Nanobody variants against a putative carnobacteriocin-BM1 immunity protein

The target is the putative carnobacteriocin-BM1 immunity protein from Carnobacterium.

Target sequence: MIKDEKINKIYALVKSALDNTDVKNDKKLSLLLMRIQETSINGELFYDYKKELQPAISMYSIQHNFRVPDDLVKLLALVQTPKAWSGF

Starting nanobody, numbered sequentially along the chain: ELQLVESGGGLVQAGGSLTVSCAASGDTSRISITGWSRQAPGKERELVAEIIFYGVTTYADTVKGRFTISRDNAKNTLYLQMNSLKPEDTAMYYCGAIQLRGGSAELHWGQGTQVTVSG

Folding the sequences together gives this model.
């Protein structure tokens, strides 16, 4: 039921994240976010978000010494199952 | 509120091994990214290892192949196993976590544990 709401939230977070200069300057991450944005405009969920997004954000995090924009953290949270939030 | 406490640091000979631990307590919900940073005297803090939700791990080039990060979710504990230690690994090691609270991502650090590699 909430598929369209989830896609709209993904689109908004990706759009906001791409406004960040440090995110734009990360070529691998920004290209991935643009791909996700394109699939969101088409009303589709990209199956490999987790497999591609997590490594890209992880590399960004290391390169920026754990300073990750809120929008990227929220995007990670949105694309995973609720069980991933339990515990440390 | 989330509290992070590191332990397990100490003095070790070059070539040796050491495991440091980070116990999380308080509000441990909605933790997305956890990791270890280090700071040697006169140097900037650097993130050396990190682990995200599903166990995706990433390492800085300087420690890749020698260090292993792992989590025990049942114990709310993060580990860093350090092998083939070198004098340049000498640093204060800090546990960090990014927690999503009230629509904001909050970065938490522990107080650190000292690792000293001699020889």

All structures here, and all gains, losses and ties in binding, are computed rather than measured.

1. Should we worry that R30M+G35I+T58Y might wreck binding? Yes, binding is predicted to worsen. In the starting binder, Thr58 hydrogen-bonds to target Ser58 and rests against Met59 and Ile62, while binder Arg30 meets target Trp85 and binder Gly35 grazes target Phe66. Tyrosine and isoleucine may be too bulky here, but the variant has no reliable modelled pose to check. The start remains the best design so far.

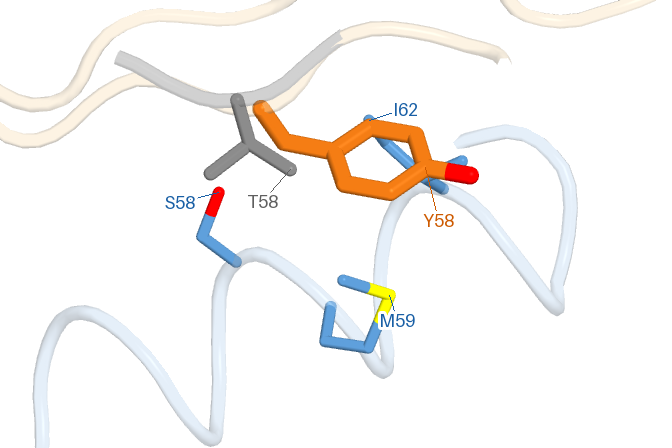
T58Y laid onto the earlier pose, with the old side chain gray, the new one orange, and target Ser58, Met59 and Ile62 blue. In every panel, a dashed line is a polar contact in that particular model; only those that persist from model to model count as bonds in the text.

2. If the binder carried T28I+I52L+L107Y, would it bind more strongly? Yes, predicted binding gets stronger. Binder Leu52 keeps isoleucine's contacts with target Gln54 and Ser58 and also reaches Leu76. Binder Tyr107 stays against target Phe66, adds Arg67, and hydrogen-bonds to the Val68 backbone, which a leucine side chain cannot do. Ile28 makes no lasting contact, so the other swaps seem likelier contributors, though none is tested alone. All three carry forward.

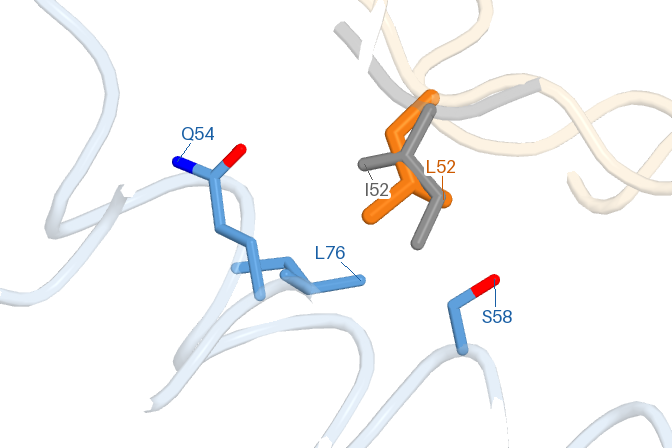
I52L with target Gln54, Ser58 and Leu76.

3. Is binding gained or reduced with R30G? Neither; it is predicted to stay about the same. Binder Arg30 now only brushes target Trp85, so glycine probably gives up little. The hydrogen bond from binder Ser32 to target Gln80, which appeared in design 2, also disappears without evident cost. The swap is not kept.

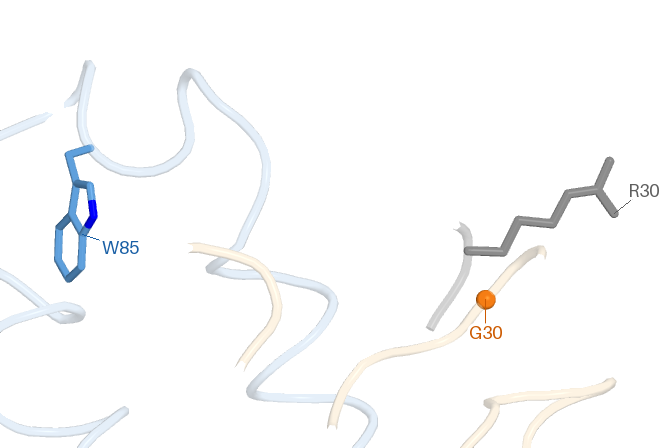
R30G with target Trp85.

4. Does T58L strengthen or weaken the complex? It weakens it greatly in the prediction. Binder Thr58, in CDR2, offers a hydroxyl to target Ser58 while fitting against Met59 and Ile62. Leucine is larger and its side chain cannot hydrogen-bond, either of which could explain why the variant cannot be placed with confidence. Threonine stays.

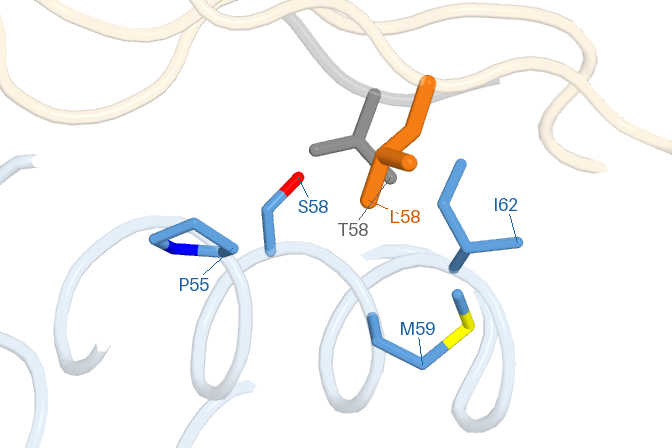
T58L with target Pro55, Ser58, Met59 and Ile62.

5. If V56N+T58H+I98V were the only difference from the best design so far, would binding remain the same? No, predicted binding falls sharply. Binder Val56 normally lies against target Gln54 and Pro55, and binder Ile98 against the hydrophobic patch of target Phe66, Val68 and Val73. The swaps make the first polar, shorten the second and put a ring in place of Thr58. No dependable pose emerges, and any of them could be responsible.

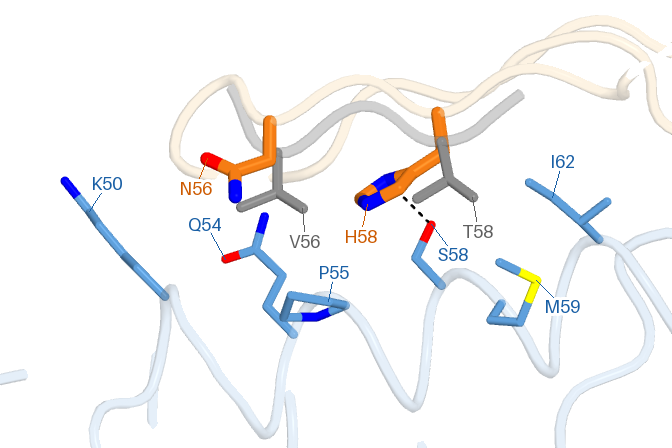
T58H and V56N with target Gln54, Pro55, Ser58, Met59 and Ile62.

6. Before E50W+Y107D goes on the order sheet, does it hurt binding? Yes, modelled binding suffers badly. Binder Glu50 hydrogen-bonds to target Ser58 and Ser61, an arrangement bulky tryptophan is unlikely to reproduce. Aspartate at binder position 107 removes the ring lying against target Phe66 and Arg67. Both losses are plausible causes, though the new geometry is uncertain.

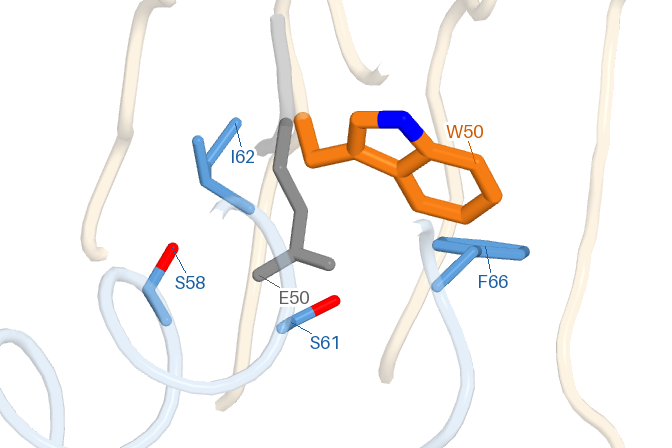
E50W laid onto the earlier pose, with target Ser58, Ser61, Ile62 and Phe66.

7. Is there reason to fear that S29V+T58K+Y107H spoils binding? Yes, it is predicted to become much worse. Binder Ser29 has no regular partner on the target, so suspicion falls on the other swaps. Lysine brings a long, charged chain beside target Met59 and Ile62, and histidine may be too short for tyrosine's bond to the target Val68 backbone. There is no trustworthy pose to confirm either idea.

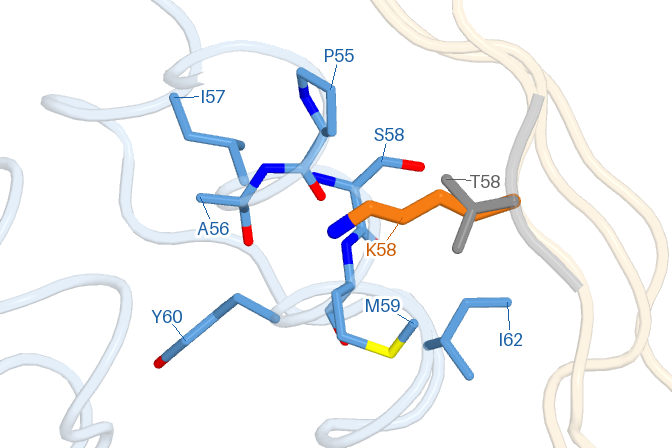
T58K laid onto the earlier pose, with target residues including Ser58, Met59 and Ile62.

8. Would a binder carrying T58I+A97T+L100N hold the target more tightly? No, its computed binding is far weaker, and its placement is unclear. Isoleucine branches like threonine but lacks the hydroxyl for target Ser58. In the binder's CDR3, Ala97 only skims target Phe66, whereas Leu100 leans on target Val73 and Lys74, a contact that polar asparagine may serve poorly.

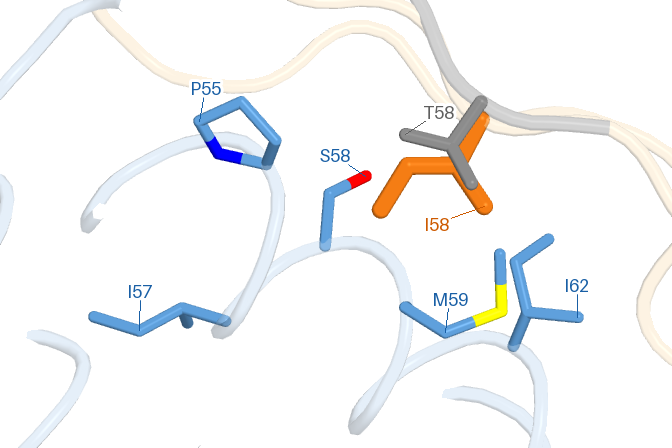
T58I laid onto the earlier pose, with target Pro55, Ile57, Ser58, Met59 and Ile62.

9. Is binding gained or reduced with T58Q+Y59K? Reduced, according to the prediction. Binder Gln58 still touches target Ser58, Met59 and Ile62, but the hydrogen bond is gone, and binder Glu50 loses contact with target Phe66. Binder position 59 hardly reaches target Ile62 with either side chain. This suggests that polarity alone is not enough at position 58, and that length matters too.

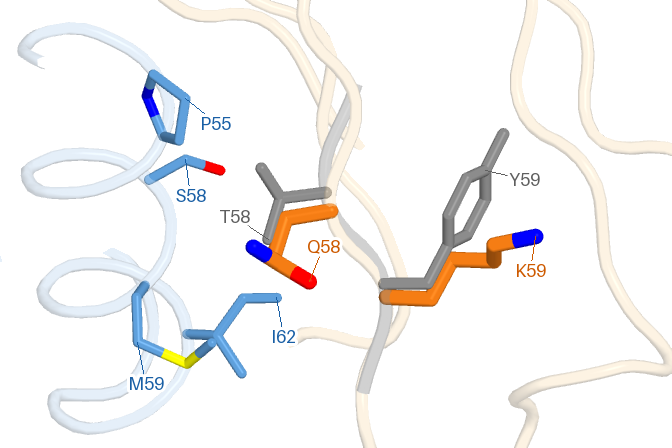
T58Q and Y59K with target Pro55, Ser58, Met59 and Ile62.

10. Does T34L+L52F+A105M strengthen or weaken the complex? It is predicted to weaken it severely. Beforehand, binder Thr34 grazes target Phe66, binder Leu52 fits among target Gln54, Ser58 and Leu76, and binder Ala105 touches target Val73 and makes a backbone hydrogen bond with Asp70. Every swap adds bulk, so crowding is a reasonable guess, but the variant's pose is unresolved.

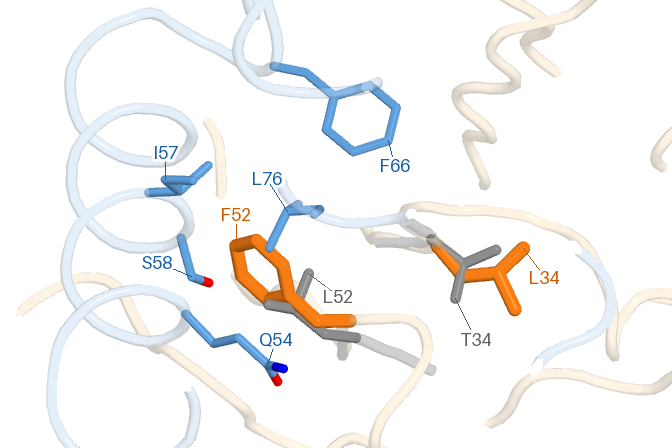
L52F and T34L laid onto the earlier pose, with target Gln54, Ser58, Phe66 and Leu76.

11. With L52N+I98L as the only change, would binding hold steady? No, it is expected to drop steeply. Asparagine is close to leucine in size but would put a polar amide beside target Leu76. Leucine at binder position 98 stays hydrophobic but branches differently, which may fit target Phe66, Val68 and Val73 less well. No convincing pose helps separate these effects.

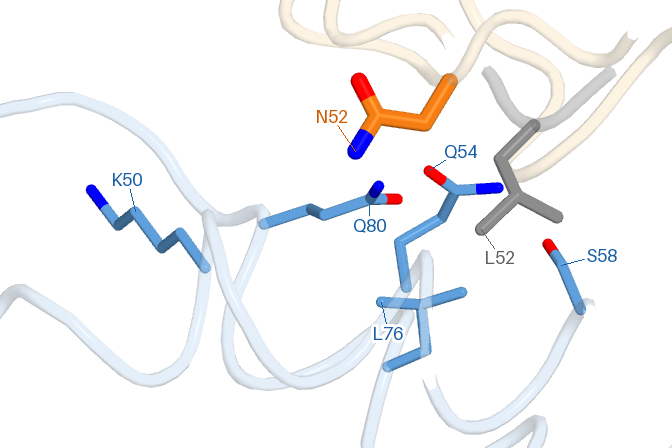
L52N with target Lys50, Gln54, Ser58, Leu76 and Gln80.

12. Before we order I33Y+Y54L+G103Q, does it hurt binding? Yes, predicted binding suffers heavily. Binder Ile33 sits against target Phe66 and Leu76, where tyrosine may not fit. Binder Tyr54 contacts target Gln80 and hydrogen-bonds to Thr81, and binder Gly103 makes a backbone hydrogen bond with target Lys74. The swaps could disturb these too, but the modelled complex is too uncertain to tell.

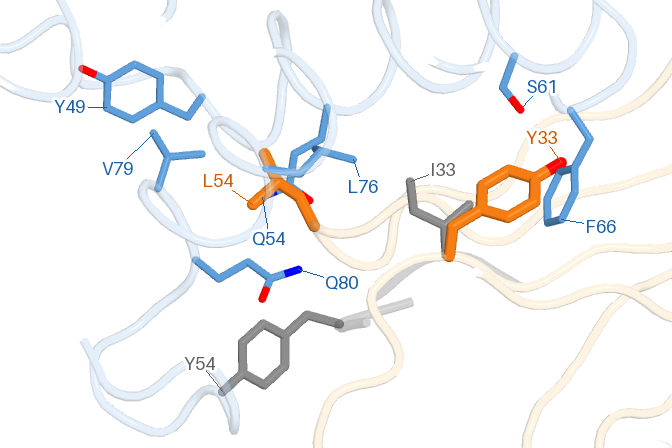
Y54L and I33Y laid onto the earlier pose, with target residues including Gln54, Phe66, Leu76 and Gln80.

13. Should we worry that I33M might wreck binding? No, it is predicted to enhance it greatly. This binder CDR1 residue keeps its contact with target Leu76 and trades Phe66 for Val68. Methionine is unbranched and flexible, so it probably settles into this hydrophobic patch better than isoleucine. As the only swap, it earns the credit and joins the best design so far.

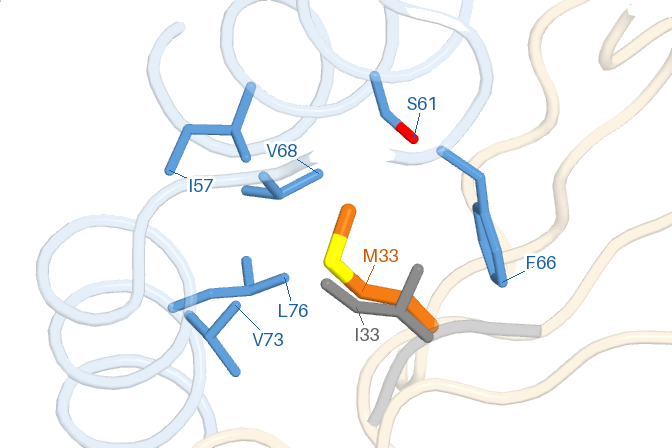
I33M with target residues including Phe66, Val68, Val73 and Leu76.

14. If the binder carried M33Y+F53L+I98L, would binding get stronger? No, it would be much weaker by this estimate, with no well-defined pose. A rigid ring replaces the methionine against target Val68 and Leu76, binder Phe53 gives up its ring beside target Gln80, and binder Ile98 changes shape. Tyr33 and Leu98 have each appeared in another losing design, but neither has been isolated.

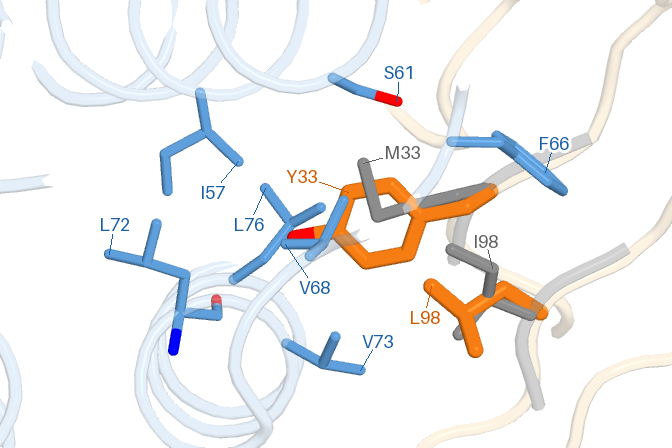
M33Y and I98L laid onto the earlier pose, with target residues including Phe66, Val68, Val73 and Leu76.

15. Is binding gained or reduced with L52F+G96A? Reduced, and by a wide predicted margin. Binder Gly96 is only just in reach of target Phe66, and alanine could crowd that spot or restrict the backbone. As in design 10, phenylalanine may overfill the space among target Gln54, Ser58 and Leu76. The pose is too doubtful to decide between them.

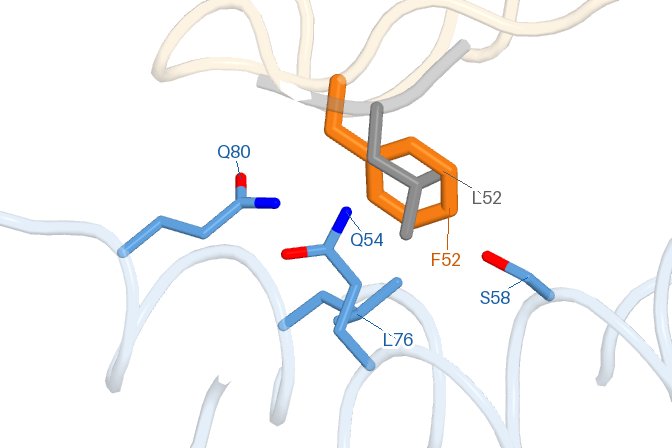
L52F with target Gln54, Ser58, Leu76 and Gln80.

16. Does S32I+Y54T strengthen or weaken the complex? It strengthens it in the prediction. Binder position 32 exchanges a hydrogen bond to target Gln80 for hydrophobic contact with Val73, Leu76 and Ala77 along a target helix. Binder Thr54 loses tyrosine's bond to the target Gln80 backbone but still touches that residue, and hydrogen-bonds to target Gln54. Binder Phe53 also regains target Leu76. Better coverage of the helix may explain the gain, though either swap could contribute. Both carry forward.

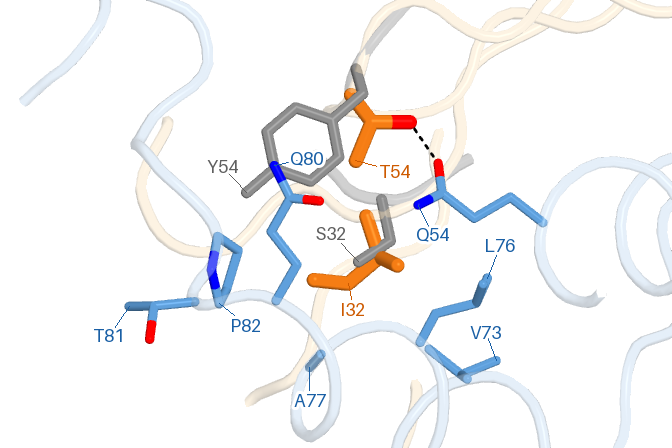
Y54T and S32I with target Gln54, Val73, Leu76, Ala77 and Gln80.

17. If T58L were the only difference from this new best design so far, would binding remain the same? No, computed binding decreases. The drop is milder than in design 4, and this time there is a pose to read. Binder Leu58 still contacts target Ser58, Met59 and Ile62 but lacks the hydrogen bond, and binder Leu52 slips away from target Ser58. New contacts from binder Met33 and Glu50 to target Phe66 apparently do not compensate.

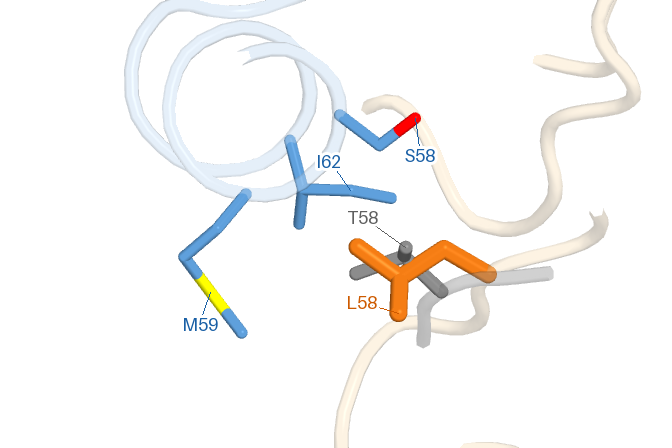
T58L with target Ser58, Met59 and Ile62.

18. Before G103A goes on the order sheet, does it hurt binding? No, it is predicted to be essentially neutral. The hydrogen bond to target Lys74 uses the backbone and survives the added methyl. Binder Ala105 loses its bond to target Asp70 while binder Ile28 picks up target Trp85, changes that may offset each other. Glycine stays.

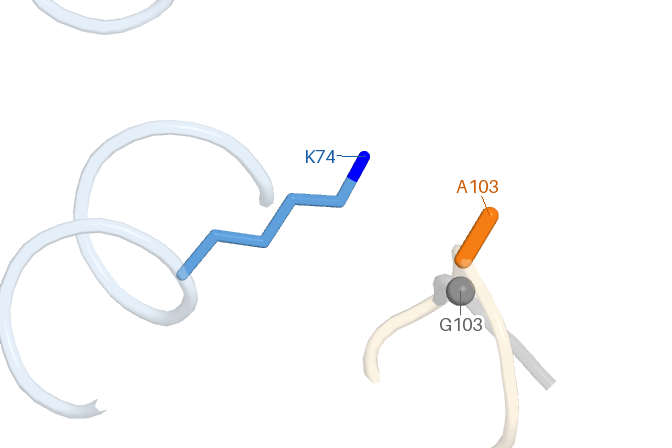
G103A with target Lys74.

19. Is I28A a threat to binding? No, it seems to leave predicted binding alone. Binder Ile28 merely brushes target Trp85 and Ser86, and alanine has similarly faint contact with Gly87. Side-chain size probably matters little at this edge of the interface, and the swap is not kept.

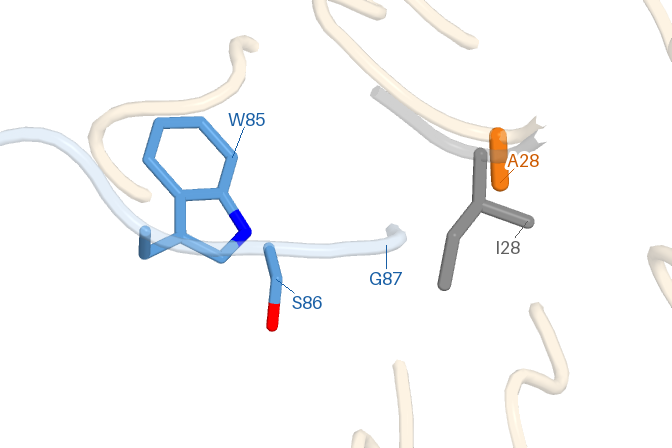
I28A with target Trp85, Ser86 and Gly87.

The best overall is design 16, which carries T28I+S32I+I33M+I52L+Y54T+L107Y and is predicted to bind far better than the start, with a confidently modelled interface.

Final sequence: ELQLVESGGGLVQAGGSLTVSCAASGDISRIIMTGWSRQAPGKERELVAEILFTGVTTYADTVKGRFTISRDNAKNTLYLQMNSLKPEDTAMYYCGAIQLRGGSAEYHWGQGTQVTVSG

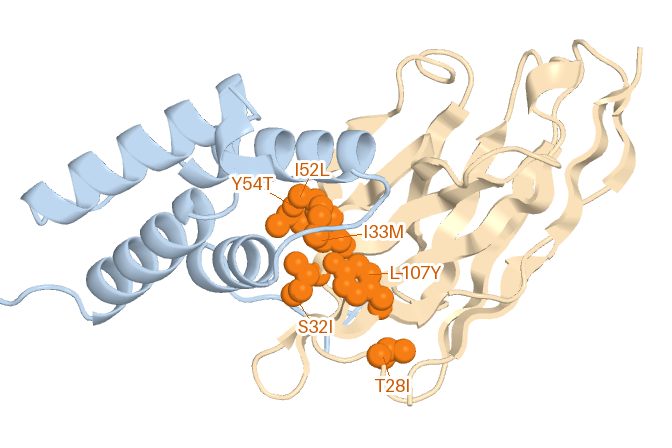
The whole final complex, with the target pale blue, the binder pale orange and side chains that differ from the start as orange spheres.

What does this target want from a binder? The predictions favor well-fitted hydrophobic side chains over target Phe66, Val68, Val73 and Leu76. Binder Met33 has the clearest support, with Ile32, Leu52, Phe53, Ile98, Leu100 and Tyr107 covering the same surface. Binder framework residues Leu47 and Trp109 also meet target Phe66.

They also favor precisely placed polar groups. Binder position 58 does best with small, hydroxyl-bearing threonine facing target Ser58, and every design replacing it fares worse. Binder Glu50 bonds to target Ser58 and Ser61, binder Thr54 to target Gln54, and binder Tyr107 to the target Val68 backbone, although their individual worth is untested. The single swaps at binder positions 28, 30 and 103 make little predicted difference.

Above all, the predictions argue against larger side chains at binder position 58. More tentatively, since these swaps come only in combinations, they disfavor aromatic rings at 33, 50 and 52, asparagine at 52, a shorter or differently branched side chain at 98, and aspartate or histidine at 107.